Mutating a minibinder against an SMI1/KNR4 family protein

The binder covered a surface of a gammaproteobacterial SMI1/KNR4 family protein made largely of loops, with an exposed leucine among glycines, a polar stretch beside it, and tyrosines and acidic residues around the edges. All structures and binding outcomes here came from computation, not measurement.

Target: MVDIIDLKNRYDAIYGCEAVDERVVSNIEVQLGLTLPSDFKEISLFYSGGLLGGVSHHEIACIGDATNIVQETLTLRDAIGLQDNFIVIAEPSESLIVLNVAGNPSVIWCDAVEAKNLNSMNFANQPETWESYSDFFDYLIVEEEDE

Starting 70-residue binder: MSKRRKKRKVIKGIEKFLYEVGDEIGVTKQEVFEFKESFNDILSEEEVERLKDKENAKEILREWKKRKSR

The two are predicted to dock like this:
């Protein structure tokens, strides 16, 4: 069982708190037409995106100088018809990481070429998955702690 | 412990600054994002520390962009 207070303390020990304004979180939900999972919102109180676990994450934001989850998600919806339940949270080299707000699984890390297969969940190369965003975040924290 | 962990801490602390630097020299936010995926493999600790200075960051990003286009 992943304890989000423990995740916050471990994240703060590495990088320090960077909260997302709750109005920004609400605006993300409006712009994407979805409801974010509660664990994602709780983690956004101390983590705003960016580098974590050796992976560059898009900012938890709607606009700005950096890449962000709203713009990147809307781009992929337009390009390949990605379903409304997916949020593009990171794009490691030749890979794609999405949050599935419908769950089961909640986080999917697939090859970039498999992006077209997200809607069907029928993958040629099986992705890595996590049952919750908080489990995924714990994985990323472990990667940071594991030198 | 590890040099890679130390480099990640520095980059995390300046990543928004790197986007601002990129904007000034015509390196897109998608290119800066890509740089953030590769820096640990291509830059020494000393080079990463130099990114904290705006003129050094411009030089490093320009050189990285040149190399990736070859």
């Amino acid at each position: 069982m992943v304890d989000i207070i423990d995740l916050k303390n471990r994240y703060d020990a590495i990088y320090g708190c960077e909260a997302v304004d709750e109005r920004v979180v609400s605006n993300i939900e409006v712009q994407l037409g979805l409801t974010l999972p509660s664990d994602f919102k709780e983690i956004s109180l101390f983590y705003s995106g960016g580098l974590l676990g050796g992976v560059s994450h898009h900012e938890i934001a709607c606009i700005g100088d950096a890449t962000n989850i709203v713009q990147e998600t809307l781009t992929l919806r337009d390009a390949i018809g990605l379903q409304d339940n997916f949020i593009v949270i990171a794009e490691p080299s030749e890979s794609l990481i999405v949050l599935n707000v419908a769950g089961n699984p909640s986080v999917i890390w697939c090859d970039a070429v498999e992006a077209k297969n997200l809607n069907s969940m029928n993958f040629a190369n099986q992705p890595e998955t996590w049952e919750s965003y908080s489990d995924f975040f714990d994985y990323l924290i472990v990667e940071e702690e594991d030198e | 412990m590890s040099k890679r962990r130390k480099k990640r801490k520095v980059i995390k602390g300046i990543e928004k600054f790197l986007y601002e630097v990129g904007d000034e020299i015509g390196v897109t936010k998608q290119e800066v994002f890509e740089f953030k995926e590769s820096f640990n493999d291509i830059l020494s600790e000393e080079e990463v520390e130099r990114l904290k200075d705006k003129e050094n960051a411009k030089e490093i990003l320009r050189e990285w962009k040149k190399r990736k286009s070859r």

The binder's first helix lay across target Tyr15 and Leu51, and its second ran past target Ser56 and Thr67. Each design was made from, and compared with, the best so far, called the parent. All mutations were in the binder.

1. Met1→Arg/Lys9→Gln/Lys16→Ala/Lys29→Arg. Met1 had no stable contact, and Lys9 and Lys16 only grazed the target. Lys29, in helix 2, lay against target Asp65, Ala66 and Thr67 and hydrogen-bonded to Gln71 and the Gly64 backbone. This variant was predicted to bind far less tightly than the parent. It could not be docked reliably. Lys29 had the most to lose, but its effect was not isolated.

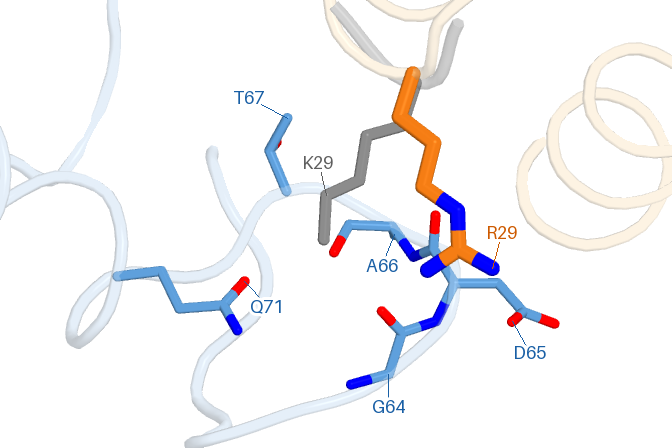
Lys29→Arg overlaid on the parent's pose near target Gly64 to Thr67 and Gln71, with the old side chain gray, the new one orange and target residues blue. Throughout, dashed lines are the polar contacts of just the one model drawn; the text follows the consensus of the predictions, so the two can differ.

2. Lys9→Gly/Glu15→Asn/Gln30→Thr. Lys9 and Gln30 were peripheral, while Glu15 rested on target Gly50 and hydrogen-bonded to the Leu51 backbone. With these mutations, the predicted interaction weakened sharply. No dependable binding mode emerged. Asparagine may have been too short to reach that backbone, and glycine may have loosened helix 1.

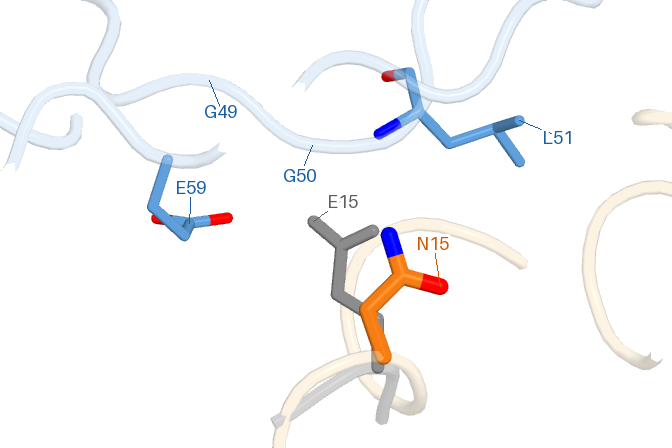
Glu15→Asn overlaid on the parent's pose near target Gly50, Leu51 and Glu59.

3. Lys3→Arg/Phe33→Lys/Asn40→Gln. Only Phe33 touched the target, lying against Ser56, His58, Thr67 and Glu91. The mutant looked like an improvement in the predictions and became the parent. Lys33 kept most of those neighbors and hydrogen-bonded to the Glu91 backbone, while Arg3 and Gln40 stayed clear. A flexible amine plausibly suited this polar patch better than a phenyl ring, though it was not tested alone.

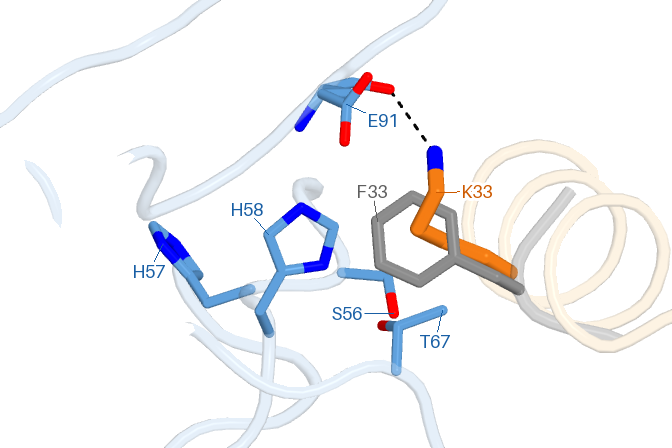
Phe33→Lys beside target Ser56, His58, Thr67 and Glu91.

4. Tyr19→Val. This helix 1 tyrosine leaned on target Asp65 and Ala66. The variant was predicted to bind much less tightly. Val19 reached only Asp65, and binder Lys33 and Lys36 also lost packing. A short, branched side chain probably could not span the gap to this loop.

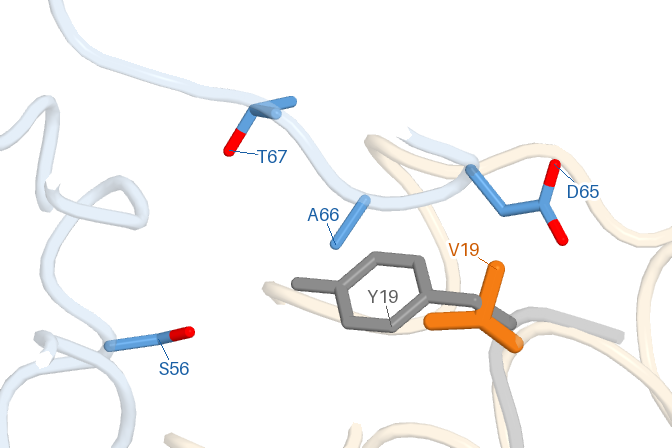
Tyr19→Val beside target Asp65 and Ala66.

5. Arg8→Met/Lys12→Arg/Lys16→Gln/Lys29→Arg. Arg8 formed a salt bridge with target Glu144. Lys12 lay against target Tyr15 and Leu51, paired with Glu18, and hydrogen-bonded to Tyr11 and the Gly49 and Leu51 backbones. Lys16 brushed target Glu59, and Lys29 sat on the Asp65 loop. Once these were replaced, modelled binding fell steeply. The placement was too uncertain to interpret, though disturbing both helices at once may have contributed.

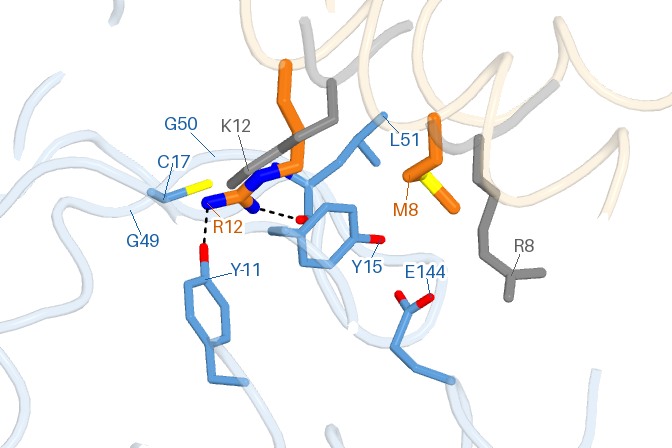
Lys12→Arg and Arg8→Met near target Tyr11, Tyr15, Leu51 and Glu144.

6. Gln30→Tyr. The glutamine, in helix 2, only skimmed target Thr67 and Glu72. Computationally, this mutant looked like a step forward, and it became the parent. Tyr30 lay against both residues and hydrogen-bonded to Glu72. A ring for packing and a hydroxyl for the carboxylate apparently outweighed the loss of binder Lys29's contacts with target Gly64, Asp65 and Ala66.

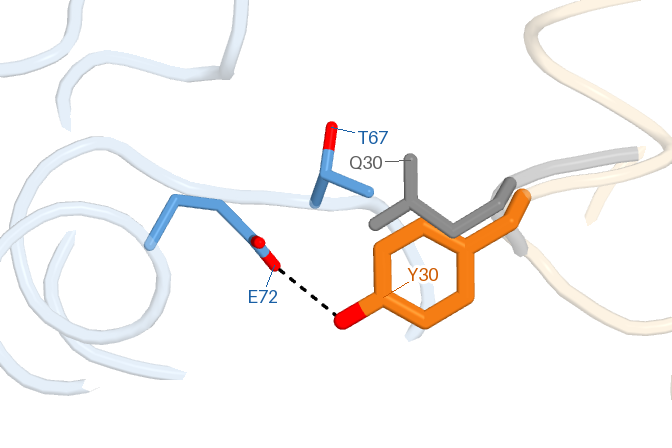
Gln30→Tyr beside target Thr67 and Glu72.

7. Lys12→Leu/Glu15→Phe/Glu20→Val/Lys33→Pro. Lys12 and Glu15 gripped the target's Leu51 loop, Glu20 sat near the like-charged target Asp65, and Lys33 met target Ser56, His58 and Glu91. Predicted binding was far weaker than the parent's. No credible complex formed. Leucine and phenylalanine side chains cannot hydrogen-bond to the loop, and proline probably disrupted helix 2.

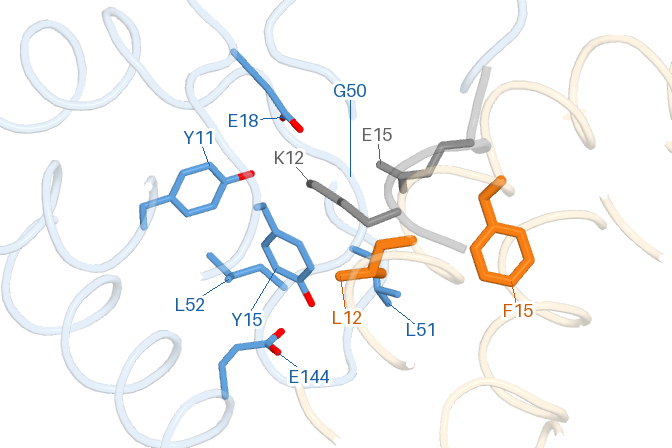
Lys12→Leu and Glu15→Phe overlaid on the parent's pose near target Tyr11, Tyr15, Glu18 and Leu51.

8. Ile11→Val/Lys12→Gln/Lys29→Arg/Glu37→Lys. Ile11 and Lys12 touched target Leu51, Lys29 met target Thr67 and Gln71, and Glu37 hydrogen-bonded to the target's Ser56 backbone. With these in place, the computed interaction weakened greatly. The binder found no settled position. Neutralizing position 12 and reversing the charge at 37 were both plausible causes.

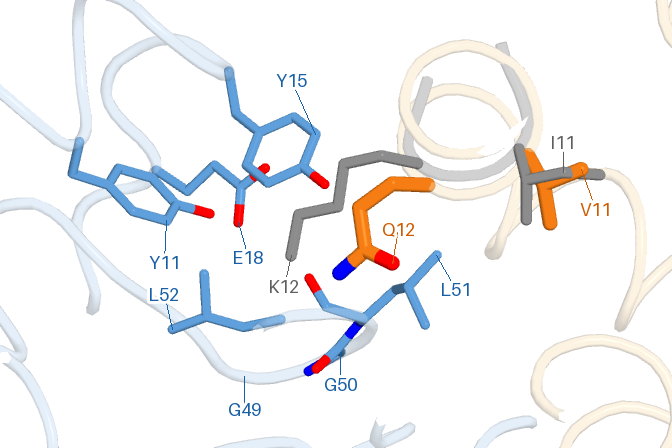
Lys12→Gln and Ile11→Val overlaid on the parent's pose near target Tyr15, Glu18 and Leu51.

9. Arg8→Pro/Lys9→Tyr/Ile11→Leu/Tyr30→Trp. Arg8 paired with target Glu144 and Glu147, Lys9 grazed target Ile14 and Tyr15, Ile11 touched target Leu51, and Tyr30 bonded to target Glu72. The mutant looked like a large step backward in the model. Its docking was unreliable. Proline may have distorted helix 1, and tryptophan lacked the hydroxyl that had met Glu72.

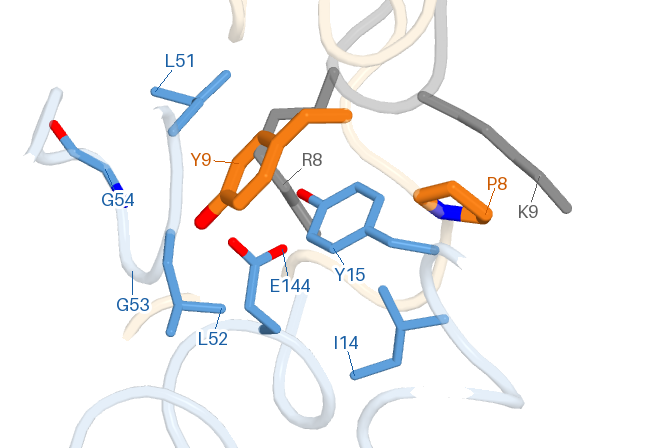
Lys9→Tyr and Arg8→Pro overlaid on the parent's pose near target Ile14, Tyr15 and Glu144.

10. Ser2→Glu/Lys12→Arg/Glu20→Lys. Ser2 brushed target Glu147, Lys12 held its network around target Tyr11, Glu18 and Leu51, and Glu20 faced target Asp65. This variant was predicted to bind much more weakly. Lys20 gained a salt bridge to Asp65, Glu2 made no lasting contact, and Arg12 kept the network except for the Gly49 backbone bond. The broader guanidinium may have fitted less well, but the contacts hardly explained so large a drop.

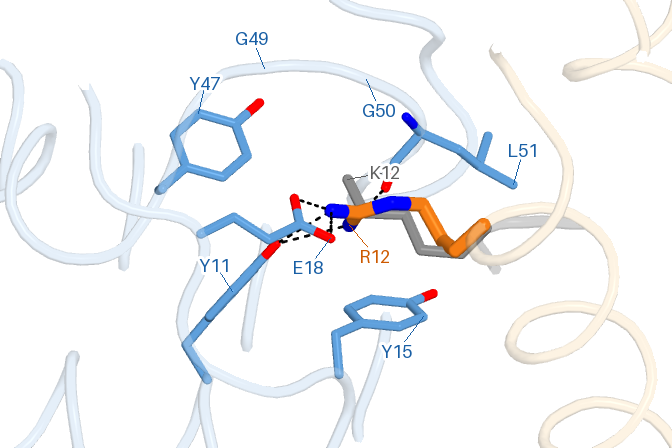
Lys12→Arg among target Tyr11, Tyr15, Glu18, Gly49 and Leu51.

11. Arg8→Asp/Ile11→Leu/Lys12→Met. These helix 1 residues engaged target Glu144, Leu51 and Glu18, respectively. Once they were changed, predicted binding dropped sharply. No trustworthy pose remained. Aspartate would probably be repelled by Glu144, and methionine offered lysine's length without its amine.

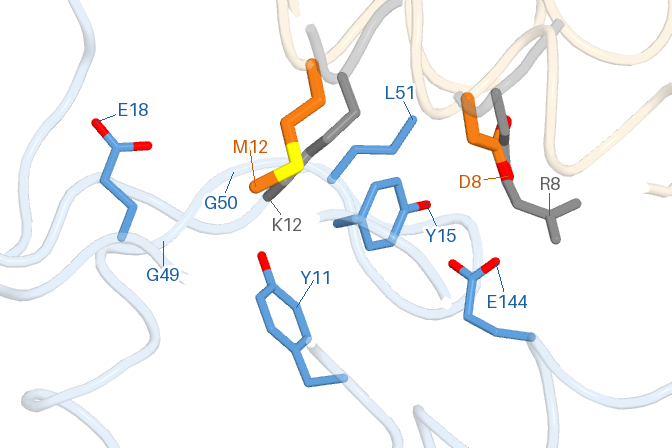
Lys12→Met and Arg8→Asp near target Tyr11, Glu18, Leu51 and Glu144.

12. Arg8→Asn/Val10→Ile/Lys36→Met/Asn56→Ser. Arg8 bonded to target Tyr15, Glu144 and Glu147, and Lys36 to target Ser56. Binder Val10 and Asn56 had no regular contact. The predictions showed an improvement, and this mutant became the parent. Asn8 nestled against Tyr15 and Leu51 while hydrogen-bonding to Glu144. Met36 still lay on target Ser56, which now hydrogen-bonded to binder Lys33. Closer packing may have compensated for the lost salt bridges, but no single mutation could be credited.

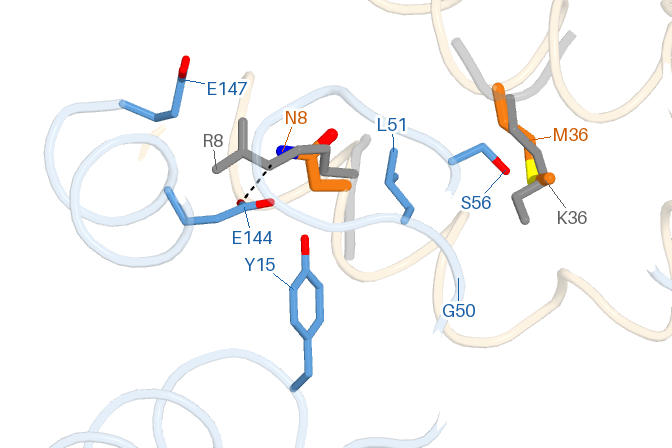
Arg8→Asn and Lys36→Met near target Tyr15, Leu51, Ser56 and Glu144.

13. Glu37→Phe. This helix 2 glutamate lay against target Val55, Ser56 and Pro92 and hydrogen-bonded to the Ser56 backbone. The variant was predicted to bind far less tightly. Phe37 kept the packing and added target Glu91, and binder Lys16 gained a salt bridge to target Glu59. The backbone bond was gone, however, suggesting that it mattered more than those additions.

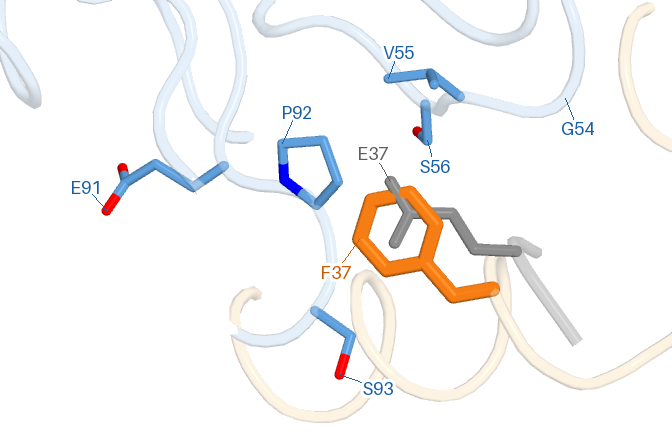
Glu37→Phe beside target Val55, Ser56, Glu91 and Pro92.

14. Asn8→Tyr/Lys12→Leu/Glu15→Asn/Tyr30→Arg. The first three residues surrounded target Leu51, and Tyr30 met target Thr67 and Glu72. With these mutations, the modelled interaction weakened severely. The binder could not be placed with confidence, perhaps because both side chains that bonded to the Leu51 backbone had been replaced.

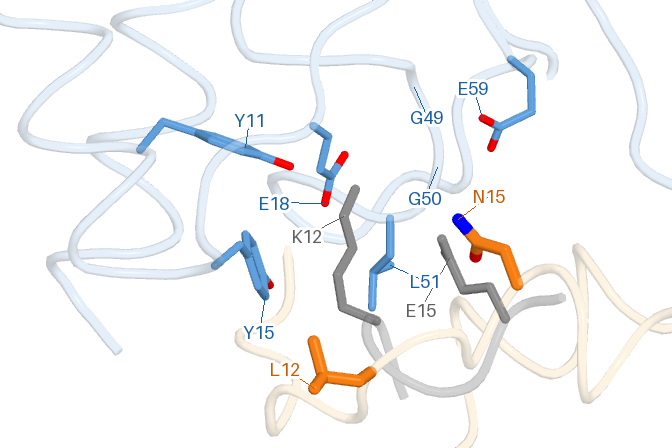
Lys12→Leu and Glu15→Asn overlaid on the parent's pose near target Glu18, Gly50, Leu51 and Glu59.

15. Glu37→Leu. The parent's glutamate touched target Val55 and Pro92 and bonded to the Ser56 backbone. In the predictions, this looked like a major step backward. Leu37 kept Val55 and Ser56 as neighbors but lost Pro92 and the hydrogen bond. Together with Phe37, this suggested that the site needed a polar partner, whatever the size of the hydrophobic substitute.

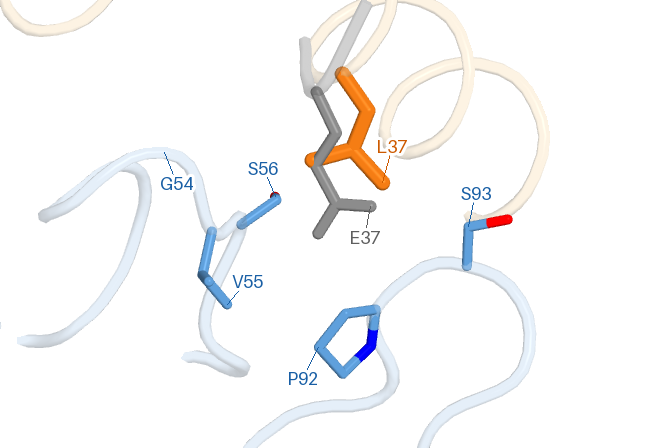
Glu37→Leu near target Val55, Ser56 and Pro92.

16. Ile11→Phe/Glu15→Gln/Tyr19→Phe/Glu20→Pro. Along helix 1, these residues met target Leu51, the Leu51 backbone, Ala66 and Asp65, respectively. The variant was predicted to bind much less tightly. Both phenylalanines made packing contacts, but Gln15 lost the backbone bond and binder Asn8 slipped off target Tyr15 and Leu51. Those losses, or strain from proline, probably outweighed any relief from removing the acids near target Glu59 and Asp65.

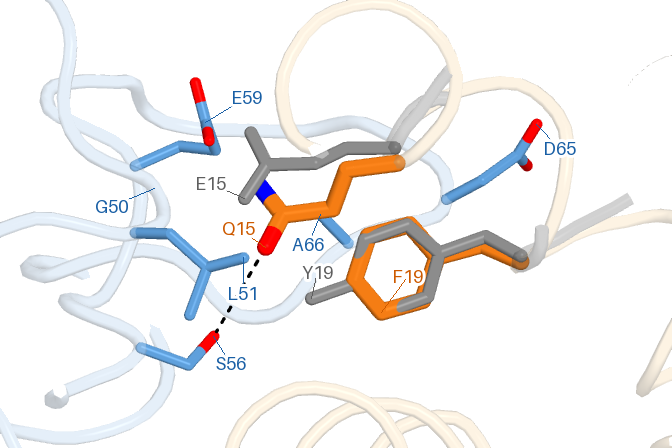
Glu15→Gln and Tyr19→Phe near target Gly50, Leu51, Asp65 and Ala66.

17. Asn8→Leu/Lys12→Leu/Glu15→Asp/Tyr19→Phe. Asn8 bonded to target Glu144, Lys12 and Glu15 to the target's Leu51 loop, and Tyr19 rested on target Ala66. Once these were introduced, predicted binding weakened greatly. The binder shifted. Leu8, Leu12 and Phe19 offered only packing, while Asp15 lost the loop but stayed near the like-charged target Glu59. The missing hydrogen bonds had probably held helix 1 in register.

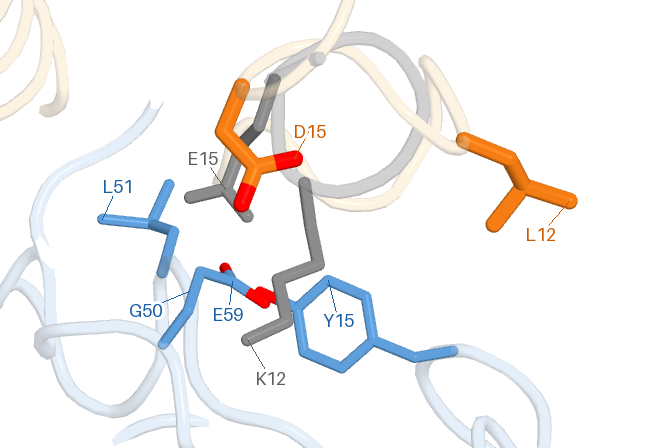
Lys12→Leu and Glu15→Asp near target Tyr15, Gly50, Leu51 and Glu59, with the parent overlaid on the new pose.

Design 12 was the best overall, with a confidently modelled interface and far stronger predicted binding than the start. It carried Lys3→Arg/Arg8→Asn/Val10→Ile/Gln30→Tyr/Phe33→Lys/Lys36→Met/Asn40→Gln/Asn56→Ser.

Final binder: MSRRRKKNKIIKGIEKFLYEVGDEIGVTKYEVKEFMESFQDILSEEEVERLKDKESAKEILREWKKRKSR

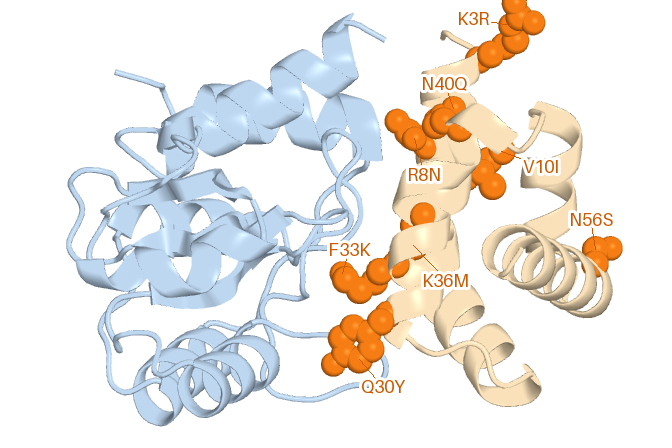
The final complex, with the target pale blue, the binder pale orange and side chains that differ from the start as orange spheres.

The predictions favored a binder that packed around target Leu51 while hydrogen-bonding to exposed loop backbone. Binder Asn8, Ile11 and Phe39 supplied packing, and Lys12 and Glu15 supplied the backbone bonds. Every design replacing either of the last two fared much worse, though always alongside other mutations. Single mutations gave firmer support for a large side chain like tyrosine at binder position 19 against target Ala66, tyrosine at 30 against target Thr67 and Glu72, and glutamate at 37 for the target's Ser56 backbone. Lysine at 33 appeared to suit the polar patch around target Ser56 and Thr67.

The predictions disfavored trading these hydrogen bonds for hydrophobic bulk, and shortening position 19. Helical prolines and arginine at 12 or 29 appeared only in poorly performing combinations. Charge matching alone was a weak guide: designs that gained a salt bridge could fall far behind, while the best one gave up those at position 8.